The target is the DUF4468 domain-containing protein from Dyadobacter.

Target sequence: MSKSILIVVLACMISSAHAHSNLKPAMNSKIAYTETVDCGSVSLIDIFRRARLWVSKSAPDSKTLVDDKETGDLVTQGQITITIPRSESSAGGVYKFAYVLSVECANRKYRASLANVEYQESAGRGVPLEIFSQKTENKVAAAELDGKLKALLADLQTNVKDYKPF

Starting minibinder sequence: MTLEDLNNELQRVYDSGEDGRSSVKDAFRELKAILREYREEFGDEDADQIEDIYQSYMFRLLARRAREDEREEEEDQ

All structures and binding effects described here were predicted by computation, and none was measured in an experiment.

The first mutant, N8D with K25Q, was expected to be a stronger binder than the starting design. On the binder's second helix, K25 had only grazed target D67, whereas Q25 hydrogen-bonded to that residue's backbone and lay against target V66 and D68. Position 8, on the first helix, made no lasting contact in either form. The new hydrogen bond was therefore the likelier cause, although the substitutions were not tested separately and the pose shifted. This mutant became the incumbent, the best design so far.

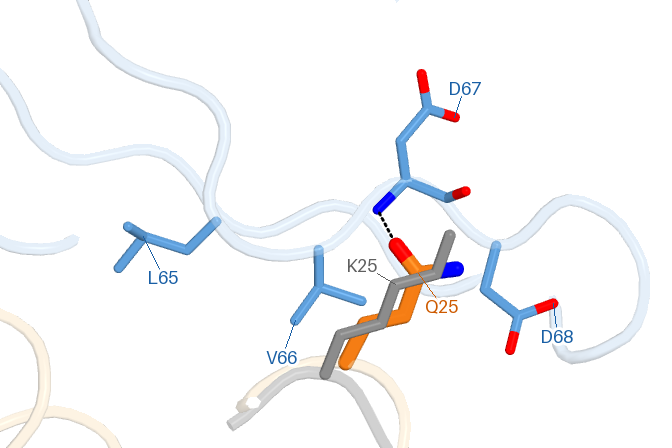
K25Q beside target L65, V66, D67 and D68, with the old side chain in gray, the new one in orange and target residues in blue. Dashes in these pictures mark polar contacts in a single prediction; some don't hold up in repeat predictions, and the text doesn't count them.

Q55H, on the third helix, was expected to give a weaker binder and was dropped. Q55 had brushed target T34, R111 and S113, while the histidine leaned on R111 and hydrogen-bonded to it in a shifted pose. These closer contacts did not explain the decline.

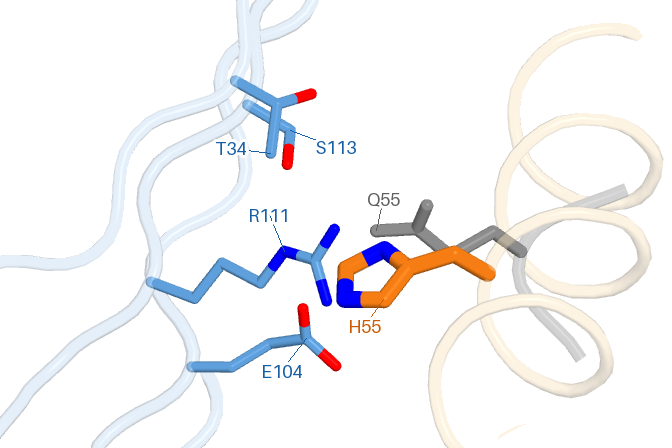
Q55H with target T34, E104, R111 and S113.

Combining E51D and A66I on the third helix produced a mutant expected to be a stronger binder. The shorter acid at 51 preserved the salt bridge to target R111. A66 had scarcely reached target Q77 and V100, but isoleucine settled against L65 and Q77. As the pose moved, binder L62 traded target V100 for L65. Added nonpolar packing plausibly helped, though neither substitution was isolated, and both were carried forward.

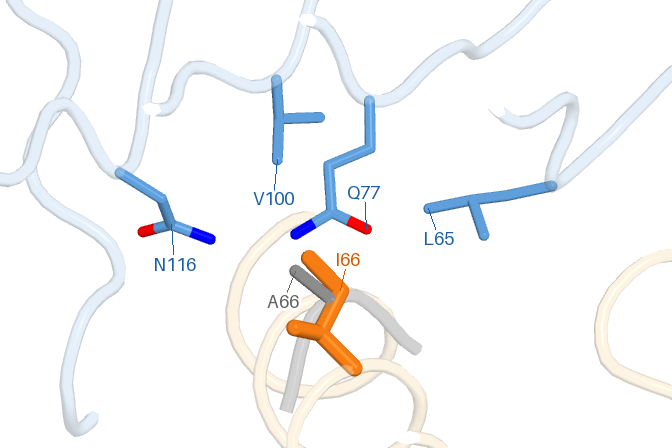
A66I among target L65, Q77, V100 and N116.

The Q25A and I66E mutant was expected to be a weaker binder than the incumbent. Alanine could not make the glutamine's hydrogen bond to the backbone of target D67. E66 hydrogen-bonded to target Q77 but gave up L65, a poor neighbour for a charged group. The pose changed, and binder R29 also lost its salt bridge to target E70. Either substitution could have been responsible, and neither was kept.

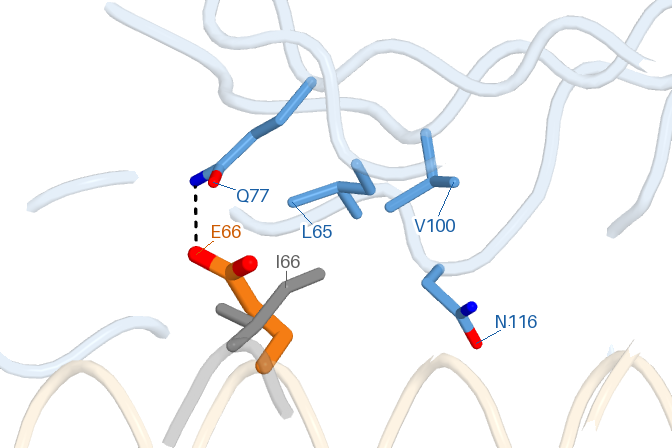
I66E among target L65, Q77, V100 and N116.

With K32V and F59W, the expectation was a far weaker binder. K32, on the second helix, had formed salt bridges to target D73 and E104, whereas valine merely rested against T71. On the third helix, tryptophan retained most of the phenylalanine's partners, exchanging target S113 for V100. The binder shifted and lost the hydrogen bond from its Y54 to target E104. Removing a positive charge from this acidic patch seemed a likely cause, but the bulkier ring may also have contributed. The incumbent stayed.

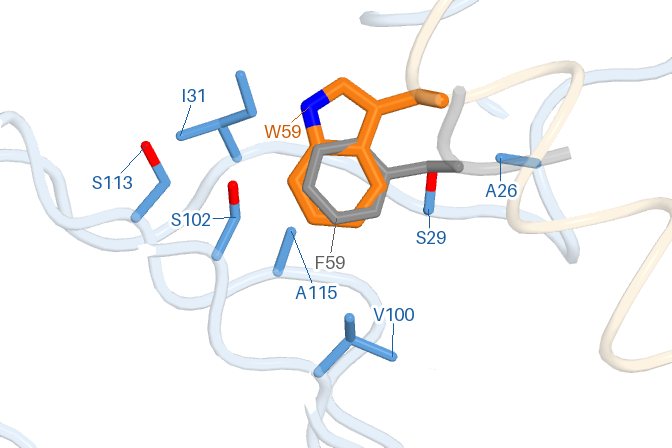
F59W with target I31, V100, S102, S113 and A115.

M58K, also on the third helix, was expected to make a stronger binder. Methionine had sat at the edge of contact with target S102 and E104. Lysine, similarly long but ending in a charged amine, hydrogen-bonded to S102 and formed a salt bridge with E104. It apparently suited this polar spot better, and the mutant took over as incumbent.

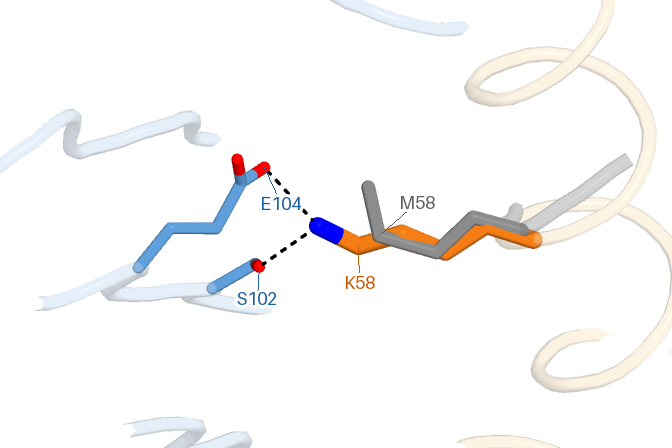
M58K next to target S102 and E104.

A weaker binder was expected from R21V together with I66S, and the pair was discarded. Position 21, in a binder loop, had no persistent contact before or after. Serine only skimmed target L65 and Q77, where isoleucine had fitted closely, and the pose shifted. This again suggested that position 66 benefited from nonpolar bulk, although an effect of the loop substitution could not be excluded.

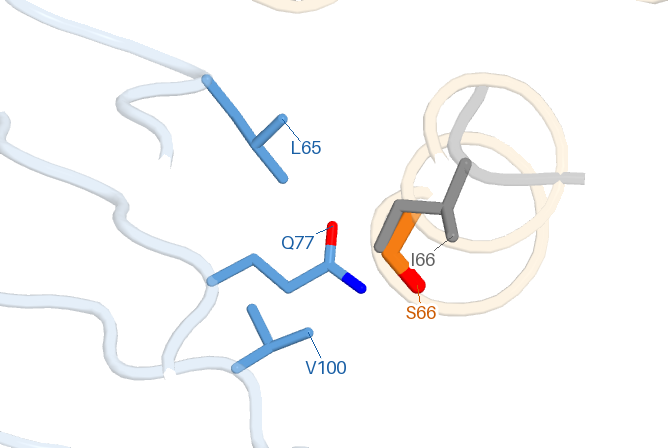
I66S with target L65, Q77 and V100.

The mutant carrying F59L and D69N was expected to bind about as well as the incumbent, which it did not replace. Leucine kept the contact with target I31 but lay toward N28 and K30 instead of S102 and A115. Asparagine at 69, farther along the third helix, lost the aspartate's salt bridge to target K63. Either both features were dispensable or the two effects offset each other.

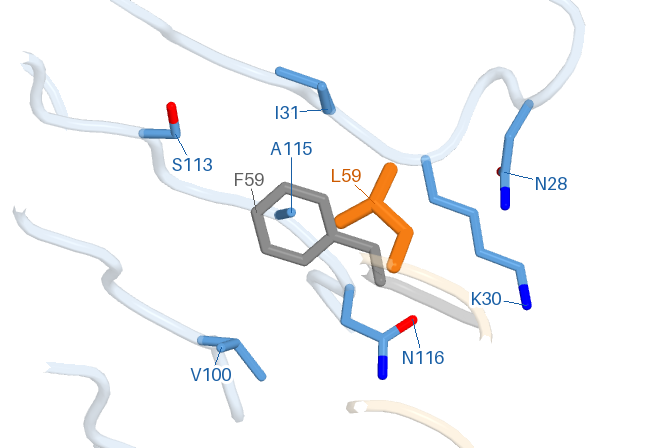
F59L with target N28, K30, I31, V100, S113 and A115.

L62M was expected to yield a stronger binder. From the third helix, leucine had contacted target L65 and V75, and methionine extended this to V66 and V100. Its longer, flexible side chain probably covered this hydrophobic strand surface more fully. In the adjusted pose, binder Q55 also gained a hydrogen bond to target S113, while binder F28 lost touch with target V75. The substitution joined the incumbent.

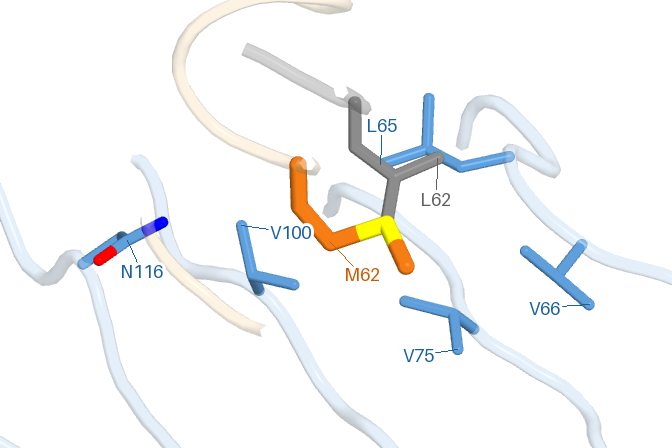
L62M among target L65, V66, V75, V100 and N116.

For D51K with D52E, the expected result was a weaker binder. D51 had been salt-bridged to target R111, and lysine put a positive charge beside that arginine instead. Position 52 had no regular target partner with either acid. The switch from attraction to repulsion was thus the most plausible explanation, and the pair was not retained.

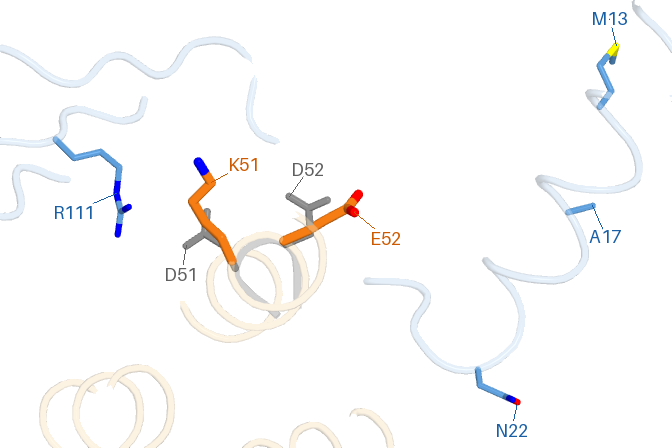
D51K and D52E with target M13, A17, N22 and R111.

Q55L was expected to be a weaker binder than the incumbent and was set aside. Leucine still lay against target I31 but could not supply the hydrogen bond to S113. The pose moved, and binder K32 lost its salt bridge to target E104. Since histidine had also fared worse despite forming a hydrogen bond, glutamine's particular shape and its influence on the pose may have mattered more than polarity alone.

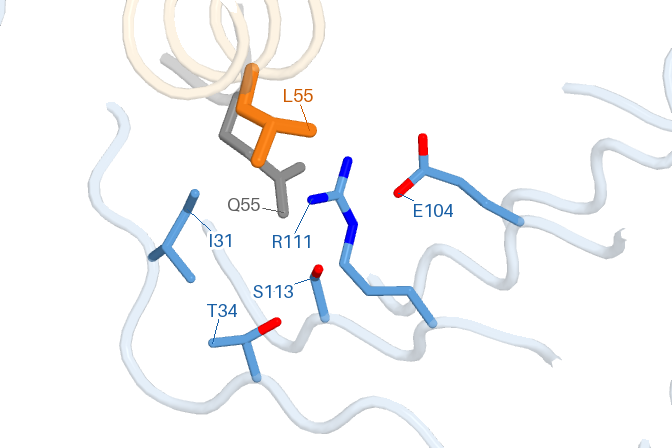
Q55L with target I31, T34, E104, R111 and S113.

E73P, near the end of the binder's third helix, left expected binding essentially unchanged. The glutamate had only a glancing contact with target K63, and proline had no stable contact. Proline usually disrupts helices, but so close to the terminus it may have had little to disturb, even though the pose shifted. The incumbent kept E73.

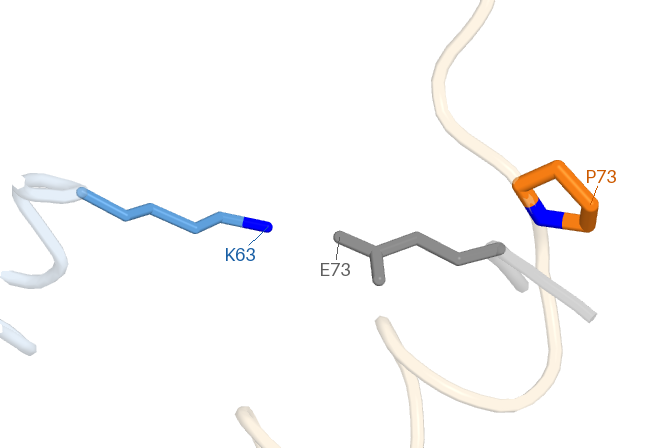
E73P and target K63.

The R39E mutant, altered on the second helix, was expected to be neither a stronger nor a weaker binder. R39 had been close to the like charge of target R111. Glutamate removed that pairing but found no lasting partner in the shifted pose, suggesting that the repulsion had cost little. It was not adopted.

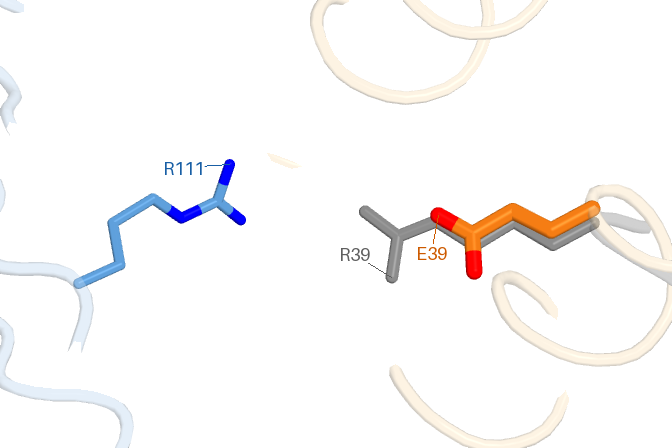
R39E and target R111.

K32L combined with Q55Y was expected to be a much weaker binder, and the incumbent stood. K32 had been salt-bridged to target D73 and E104, while Q55 had touched target I31 and hydrogen-bonded to S113. The mutant could not be placed reliably on the target, so its contacts were unknown. The result agreed with earlier declines involving both positions, without showing which mattered more.

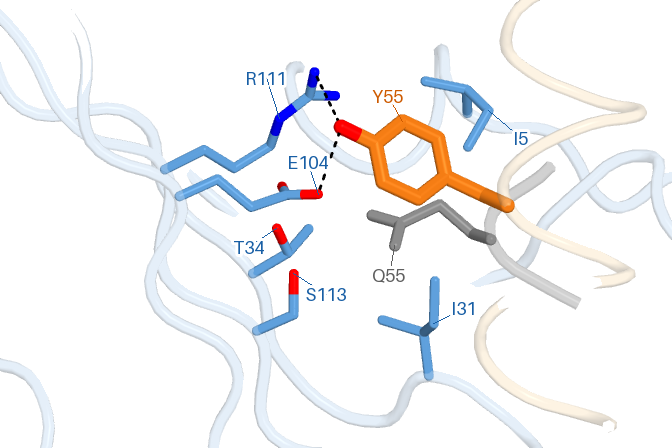
Q55Y with target I31, T34, E104, R111 and S113.

E73Q was expected to be a comparable binder to the incumbent and was not carried forward. The glutamate's faint contact with target K63 disappeared, and nothing replaced it. As with proline, this suggested that binder position 73 contributed little in this background.

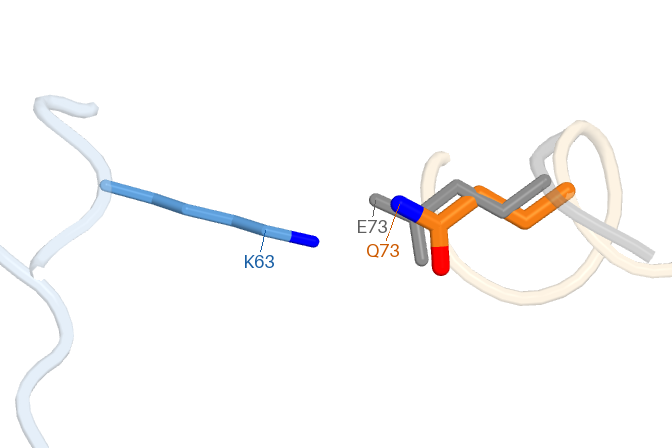
E73Q and target K63.

Together, F28L and D69M were expected to make a stronger binder. On the second helix, leucine kept the phenylalanine's contacts with target V66 and D73. D69 by then only grazed target L65, whereas methionine lay along both L65 and K63, whose long aliphatic stem can support nonpolar packing. That packing may have driven the gain, but neither substitution was tested alone. The shifted pose sacrificed the links from binder K32 and Y54 to target E104, and from binder Q55 to target S113. Both substitutions were kept.

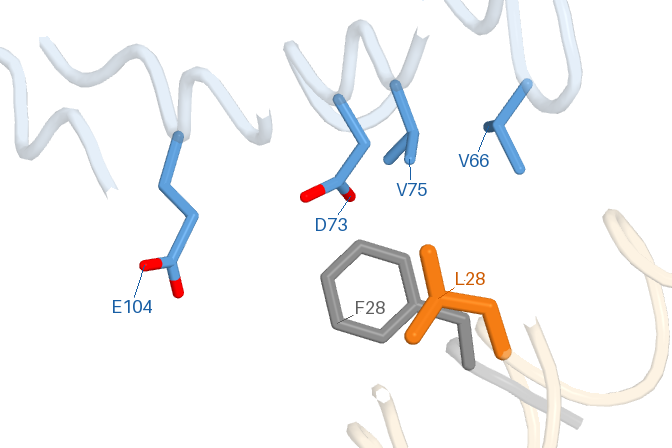
F28L with target V66, D73, V75 and E104.

That last mutant was the best overall, carrying N8D, K25Q, F28L, E51D, M58K, L62M, A66I and D69M. Its interface was modelled with confidence, and it was expected to be a far stronger binder than the starting design.

Final sequence: MTLEDLNDELQRVYDSGEDGRSSVQDALRELKAILREYREEFGDEDADQIDDIYQSYKFRLMARRIREMEREEEEDQ

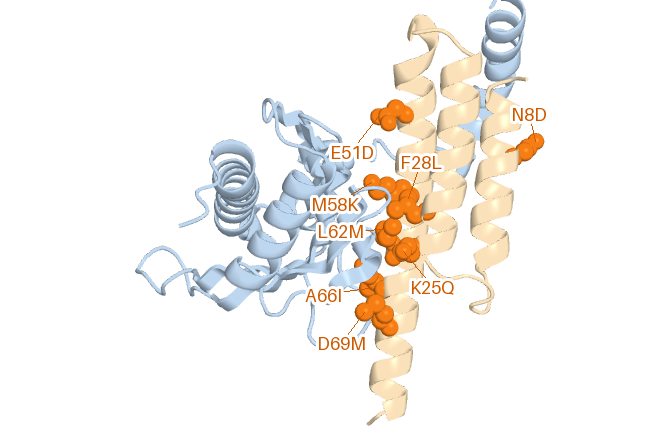
The whole final complex, with the target in pale blue, the binder in pale orange and side chains differing from the start as orange spheres.

The predictions favored a binder whose second and third helices covered the target's strands with nonpolar side chains. Binder L28, M62, I66 and M69 together spanned target L65, V66, V75 and V100, with the clearest individual evidence for methionine at 62. Binder F59 lay beside them, against target V100, S102, S113 and A115.

Around that core, the predictions favored complementary charges: binder K58 at target E104, K32 at target D73, R29 at target D68 and E70, and an acid at binder position 51 facing target R111. Glutamine was preferred at binder position 25, beside target D68, and at 55, even though neither retained its hydrogen bond in the final model. The tested substitutions at binder positions 39 and 73 made little difference.

The predictions argued against histidine or leucine at binder position 55. On the less direct evidence of paired substitutions, they also disfavored a nonpolar residue at 32, a positive charge at 51, and a small polar or acidic side chain at 66.